Antibody substitutions against a phage cysteine protease

The target was a cysteine protease from an unclassified member of the Caudoviricetes, the tailed phages. The site spanned the end of a helix, the strand following it and the neighbouring strands. All structures and binding effects described here were predicted by computation, and none was measured.

Target sequence: MIQAEMRTGDACILWVRDHGQSDVCNMVAGLVCTLAGWVHNTADRVLDCRTEPGDASIIAKGGEQMRAGFDFVAQGLRQLEASFPQELRFLEK

Starting antibody Fv: VH: EVQLVESGGGLVQPGGSLRLSCVASGFTFYIHSMNWVRQAPGKGLEWLSYINGKKDVTYYADSVKGRFTISRDNAKNSMYLQMNSLRAEDTAVYYCVRERLPLGPDDDDDDGQSWGQGTLVTVSS VL: DIVMTQSPLSLPVTPGEPASISCRSSQSLLEGIRNILDWYLQKPGQSPQLLIYLGSYRASGVPDRFSGSGSGTDFTLKISRVEAEDVGVYYCMQYIDLSTFGQGTRLEIK

The predicted pose of the binder on its target:
Amino acid sequence: MIQAEMRTGDACILWVRDHGQSDVCNMVAGLVCTLAGWVHNTADRVLDCRTEPGDASIIAKGGEQMRAGFDFVAQGLRQLEASFPQELRFLEK
Amino acid sequence: EVQLVESGGGLVQPGGSLRLSCVASGFTFYIHSMNWVRQAPGKGLEWLSYINGKKDVTYYADSVKGRFTISRDNAKNSMYLQMNSLRAEDTAVYYCVRERLPLGPDDDDDDGQSWGQGTLVTVSS
Amino acid sequence: DIVMTQSPLSLPVTPGEPASISCRSSQSLLEGIRNILDWYLQKPGQSPQLLIYLGSYRASGVPDRFSGSGSGTDFTLKISRVEAEDVGVYYCMQYIDLSTFGQGTRLEIK
């Protein structure tokens, strides 16, 4: 089961770990890679941006556009959790 | 191959000004955040300033805030440090530094951190 | 500002023996699950080079005899077997808030 955790605020964090069905893993990986590209273009500063399968993390500080990208990806993760509840758990803090 | 080449160092009197340049090649310049770091003779490293790729965010160390200005021209693959009101304690080698951009499983030559060779600034009467 | 304190400041080592360098920060460097701390080596006459990032990840091309550990405020760089090419000054650096280097640790062969 894929575990995803997001925190938003002054620093925004997405952490994704573990594996599930390959189709769900690929859809999550697509969202993570999109957010990685987005934060590099919009964040005040990127502190971490690792997108390795099974252990991905994005930590970025500052920017309204950067935070909007986190909100957008959160919507995608909520939809995937709703569609595949045995494959993905998404925790928002 | 990633290259960063600093220039513009030299001898200047206290209270004077210098403008350092850093010319980048071998990578996509505008997507990388950049820094200036200095090293006084026989001393350690001191971070001075940061600029993001979009040029809308800059940070400065307290030791140079108000005197130094970082800028970049993404069309020319260049970063600059305007140094005003120079003091003897600003005597150092100044390094241009590209921040790591880990858009993948590893840091590699295309996305890893890189340092220039440095340019010497001497502030003396 | 976050103060970074290294010890020892000078480290003479016999070739083939281990070395350990300590770095302590005045504030926690942990952001989520990552420690926002890098280690650098400046060899004689060269620009600094990245060794370890985010506390424990080796940069590309860095031998596996280098390892980073620690969390929060206390960090350690270890060299399992020192070689002549490892001579230089080692720096830790935080970038959770602005950026700050430690004072440096000079590693020398004795």

Residues are numbered sequentially along each chain. Antibody residues are marked heavy or light, and all others belong to the target. At the start, heavy Tyr50 lay against Arg45, heavy Glu99 formed a salt bridge with it, and light Arg34 paired with Asp48 and Asp55.

The first mutant, heavy Leu103→Asp, improved predicted binding and was kept. The leucine had only rested against His40, whereas the aspartate also hydrogen-bonded to it and touched Cys49, suggesting that a polar partner suited the histidine. Heavy CDR2 gained hydrogen bonds to Asn41 and the Thr42 and Asp44 backbones, although the light chain lost bonds to Ser57 and Leu47.

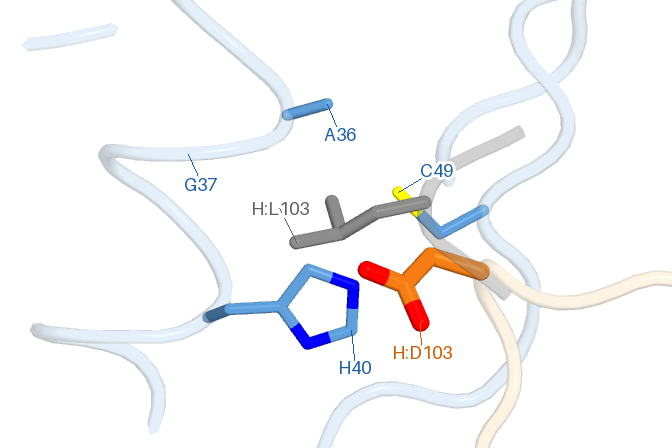
Heavy Leu103→Asp near His40 and Cys49, with the old side chain gray, the new one orange and target residues blue. Here and below, any dashes link polar atoms that lie close in one sampled model; only those that persist from model to model count as bonds in the text.

Light Tyr57→Arg/Tyr95→Leu underperformed the best design so far in silico and was dropped. Light Arg57 gained a salt bridge with Asp55 but put positive charge beside Arg50, where the tyrosine had packed. Light Leu95 only grazed Leu47, which the larger ring had contacted. Either repulsion or looser packing could have been responsible.

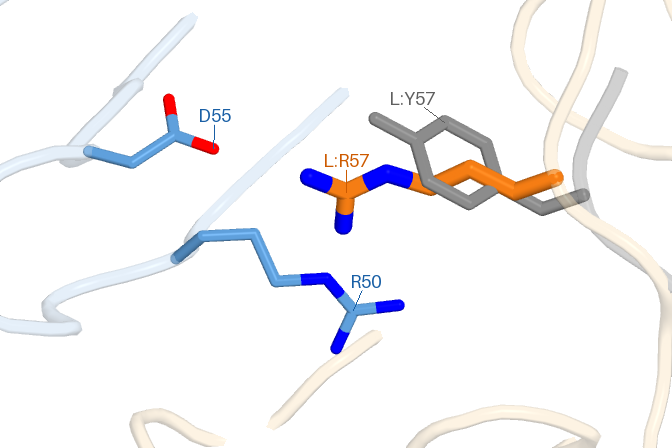
Light Tyr57→Arg beside Arg50 and Asp55.

Heavy Asn52→Arg/light Glu31→Leu was more likely to bind, by the model, and both substitutions were carried forward. The longer heavy Arg52 exchanged a hydrogen bond to the Asp44 backbone for bonds to the His40 and Ala43 backbones. Light Leu31 gave up a salt bridge with Arg7 but added Ala11 to its contacts with Ile13 and Ile59, a nonpolar patch that plausibly suited leucine. Neither substitution was tested alone.

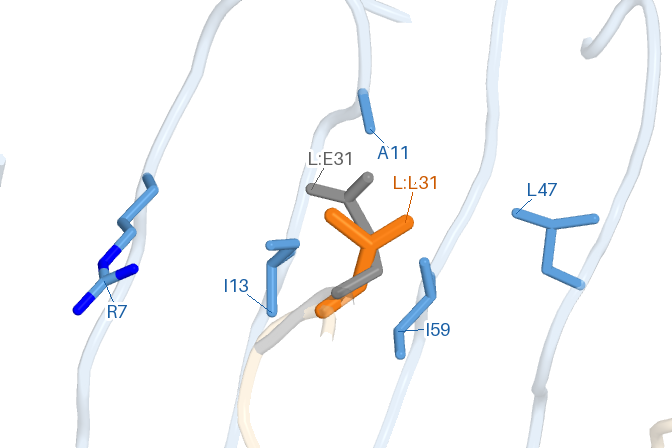
Light Glu31→Leu among Arg7, Ala11, Ile13 and Ile59.

Heavy Pro102→Lys left predicted binding essentially unchanged and was not adopted. The lysine kept the backbone hydrogen bond with Cys49, added one to the Val46 backbone and reached Leu47. It also lost packing against His40, Asp48 and Cys49 and brought its charge near Arg45, so gains and costs may have cancelled.

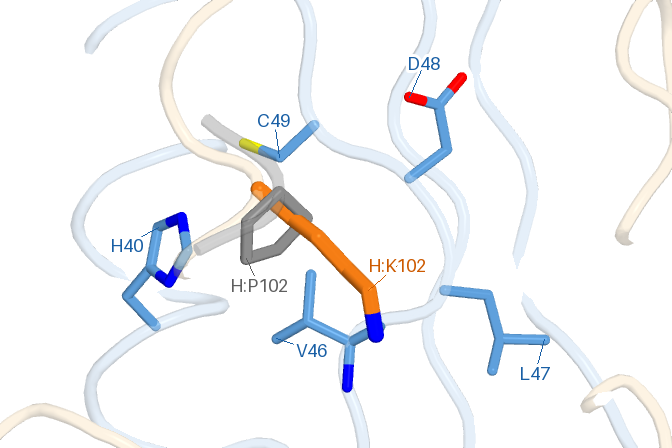
Heavy Pro102→Lys beside His40 and the strand from Val46 to Cys49.

With heavy Tyr50→Leu/Pro102→Ile, predicted binding was reduced, and the pair was discarded. Heavy Leu50 lacked the tyrosine's hydrogen bond to the Asp44 backbone and scarcely reached Arg45. Heavy Ile102 still lay along the strand but lost the backbone bond with Cys49. Either loss could have mattered.

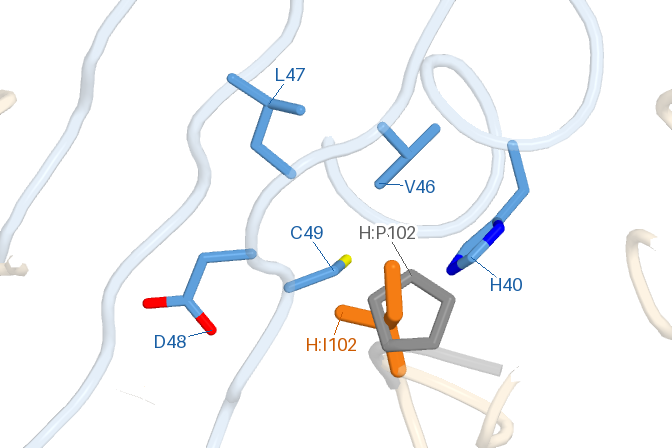
Heavy Pro102→Ile with His40, Val46, Leu47, Asp48 and Cys49.

Heavy Arg52→Ile/light Gly32→Met greatly reduced predicted binding and was rejected. Heavy Ile52 touched Asp44, but its hydrocarbon side chain could not replace the arginine's bonds to the His40 and Ala43 backbones. Light Met32 spread over Glu5, Arg7, Ile13 and Trp15, where glycine had hardly made contact. That added bulk either failed to compensate or was itself unfavourable.

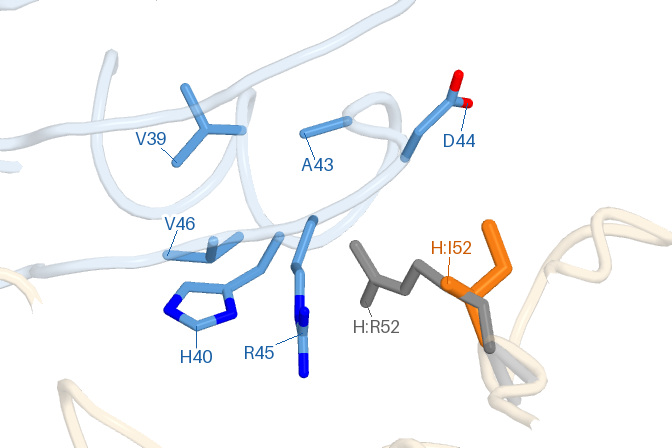
Heavy Arg52→Ile near His40, Ala43 and Asp44.

Heavy Pro102→Lys/light Ser99→Tyr outperformed the best design so far in silico and replaced it. Heavy Lys102 again bonded to the Val46 backbone, and light Tyr99 laid its ring against Arg45, which the serine had only brushed. The light Tyr95 and light Ile96 backbones gained hydrogen bonds to Arg45, while heavy Glu99 lost its salt bridge. Since the lysine alone had been neutral, the tyrosine appeared to make the difference, by itself or together with the lysine.

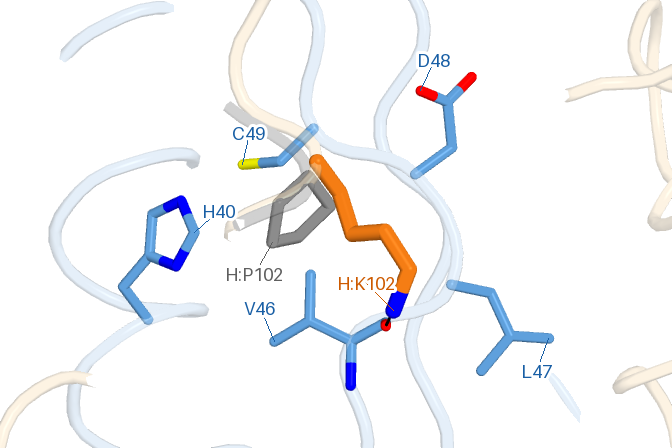
Heavy Pro102→Lys in the double mutant, alongside His40 and Val46 to Cys49.

Light Tyr99→Arg was less likely to bind, by the model, so the tyrosine stayed. Ring packing against Arg45 gave way to a neighbouring positive charge, which probably repelled it. Light Ile36 also lost contact with Leu47.

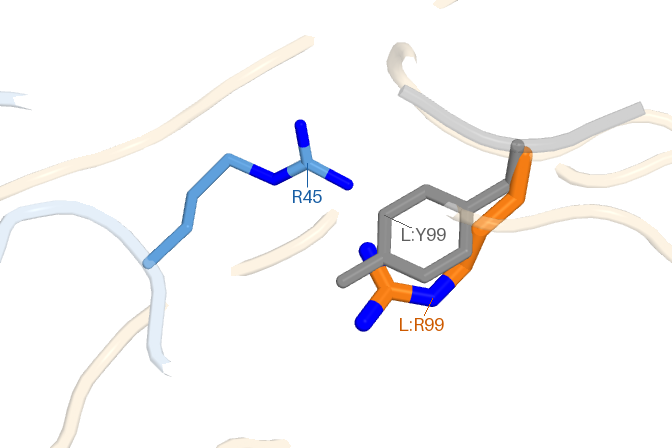
Light Tyr99→Arg next to Arg45.

Heavy His32→Phe/light Ile96→Ala made no clear difference to predicted binding and was set aside. Neither residue at heavy position 32 engaged the target consistently. Light Ala96 kept the backbone hydrogen bond to Lys61 but lost the one to Arg45. This position made its contacts through the main chain, which may explain why a smaller side chain was tolerated.

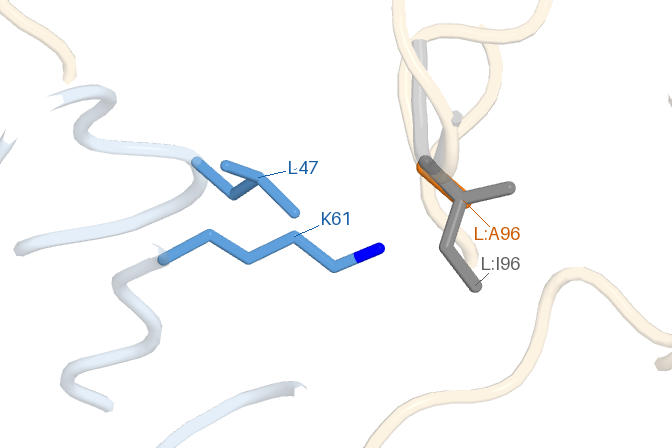
Light Ile96→Ala near Leu47 and Lys61.

Heavy Tyr59→Ile/Leu101→Ile roughly matched the best design so far in silico and was not retained. Heavy Ile59 leaned on Arg45 as the tyrosine had, so a ring seemed unnecessary there. Heavy position 101 remained at the fringe of His40.

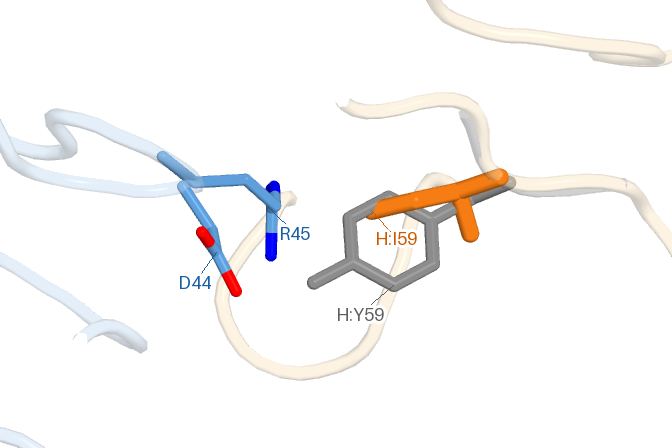
Heavy Tyr59→Ile beside Asp44 and Arg45.

The charge reversal light Arg34→Asp reduced predicted binding and was dropped. The arginine had formed salt bridges with Asp48 and Asp55 and lain against Ser57 and Ile59. The aspartate paired with Arg50 and hydrogen-bonded to Ser57, but sat near the negative Asp48. This mixed-charge patch apparently favoured the long, positive side chain.

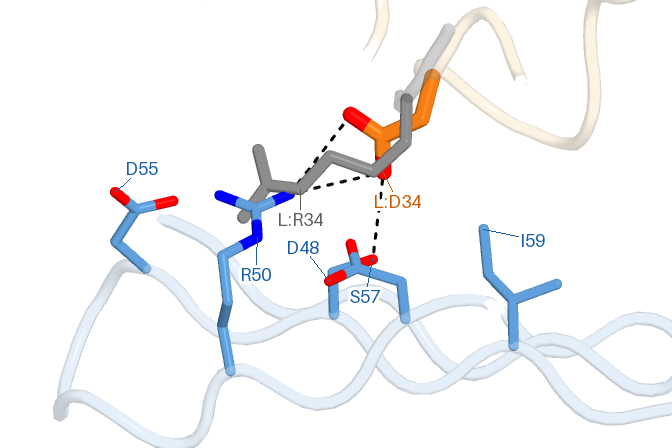
Light Arg34→Asp among Asp48, Arg50, Asp55, Ser57 and Ile59.

Heavy Tyr59→Leu/light Leu31→Arg was far less likely to bind, by the model, and was discarded. The antibody shifted on the target, with heavy position 59 leaving Arg45 and light position 31 leaving Ile13 and Ile59. A charge on that nonpolar patch was a plausible cause, but the heavy substitution could not be excluded.

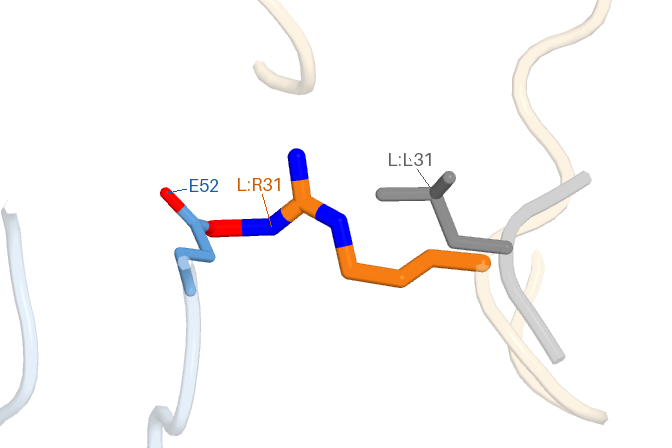
Light Leu31→Arg with Glu52, the old binder laid onto the new pose.

For heavy Tyr50→Arg, predicted binding was sharply reduced, and the tyrosine was retained. The hydrogen bond to the Asp44 backbone survived, but packing against Arg45 was replaced by a likely repulsion between arginines. Nearby, heavy Lys55 lost its bond to Thr42 and its salt bridge with Asp44.

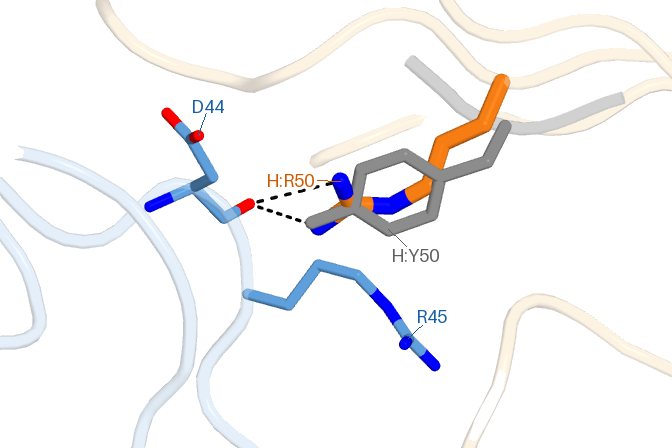
Heavy Tyr50→Arg beside Asp44 and Arg45.

Light Gly55→Ala left predicted binding about the same and was not taken forward. Neither residue made lasting contact with the target, so the added methyl group presumably had little to act on.

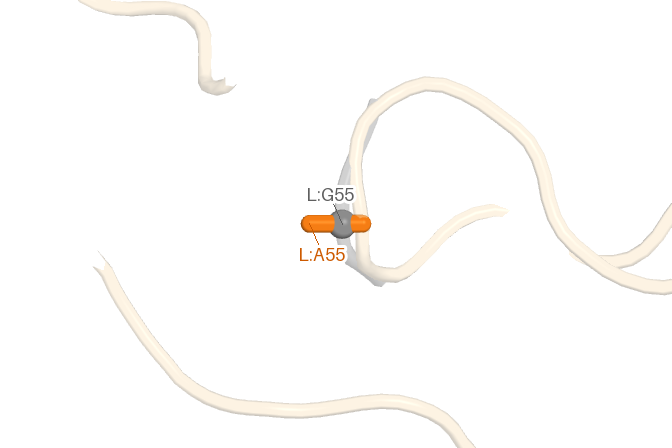
Light Gly55→Ala, with no target residue close enough to be drawn.

Light Leu31→Phe/Ile33→Val underperformed in silico and was rejected. Light Phe31 kept Ile13 and Ile59 and reached Ala11, while the shorter light Val33 held Trp15 but lost Arg17 and Ser57. Heavy Lys102 also lost its contacts with Val46 and Leu47, and heavy Asp103 came near the like-charged Asp48. The size changes may have unsettled the fit beyond their own loop.

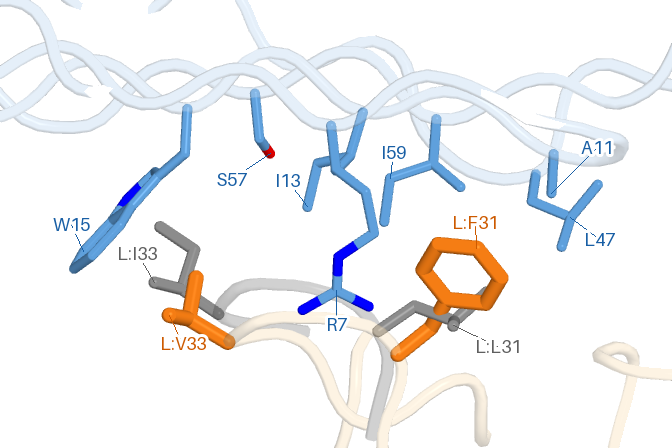
Light Leu31→Phe/Ile33→Val near Ala11, Ile13, Trp15, Ser57 and Ile59.

Light Ile36→Arg/Tyr99→Asp greatly reduced predicted binding and was not kept. Charges replaced side chains that had rested on Leu47 and Arg45, respectively. The mutant could not be placed reliably on the target, so no new contacts were available to explain the result.

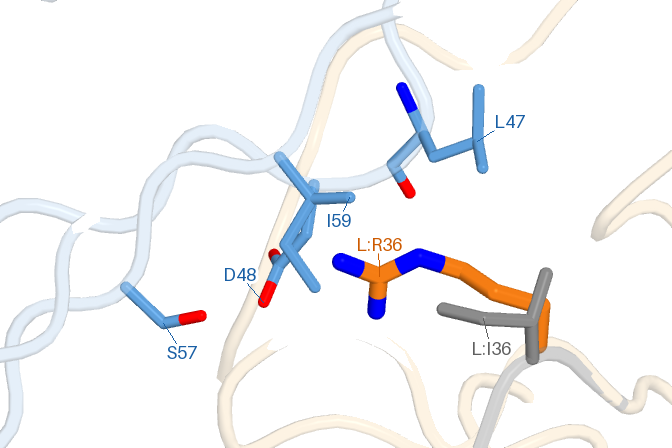
Light Ile36→Arg laid onto the earlier design's pose, near Leu47, Asp48, Ser57 and Ile59.

The best design overall carried heavy Asn52→Arg/Pro102→Lys/Leu103→Asp and light Glu31→Leu/Ser99→Tyr. It far outperformed the starting antibody in silico, and its interface was modelled with confidence.

Final sequence: VH: EVQLVESGGGLVQPGGSLRLSCVASGFTFYIHSMNWVRQAPGKGLEWLSYIRGKKDVTYYADSVKGRFTISRDNAKNSMYLQMNSLRAEDTAVYYCVRERLKDGPDDDDDDGQSWGQGTLVTVSS VL: DIVMTQSPLSLPVTPGEPASISCRSSQSLLLGIRNILDWYLQKPGQSPQLLIYLGSYRASGVPDRFSGSGSGTDFTLKISRVEAEDVGVYYCMQYIDLYTFGQGTRLEIK

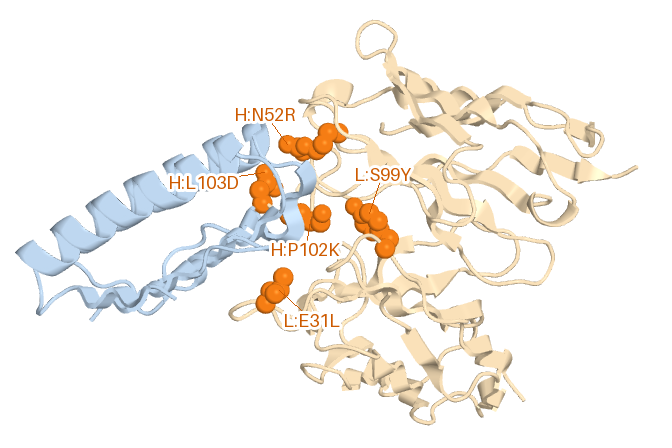
The whole final complex, with the target pale blue, the binder pale orange and side chains that differ from the start as orange spheres.

The predictions favoured a binder that hydrogen-bonded to the target backbone between His40 and Cys49 and packed uncharged side chains around Arg45. Tyrosine was preferred at heavy 50 and light 99, whereas heavy 59 also accepted isoleucine. Heavy Arg52 and heavy Lys55 supplied long hydrogen-bond donors at the helix end, and proline or lysine at heavy 102 preserved the backbone pairing with Cys49. Aspartate was favoured over leucine at heavy 103, although it was not among the final design's steady contacts. On the light chain, the preferred arrangement had light Leu31 on Ile13 and Ile59, light Ile33 on Trp15, light Ile36 and light Tyr95 on Leu47, and a positive light Arg34 bridging Asp48 and Asp55.

The predictions argued most directly against arginine at heavy 50 or light 99, beside Arg45, and against aspartate at light 34. Less certainly, because the evidence came from paired substitutions, they also discouraged placing charges on the nonpolar patches, resizing light 31 and light 33, and replacing the hydrogen-bonding side chains at heavy 50 and heavy 52 with aliphatic ones.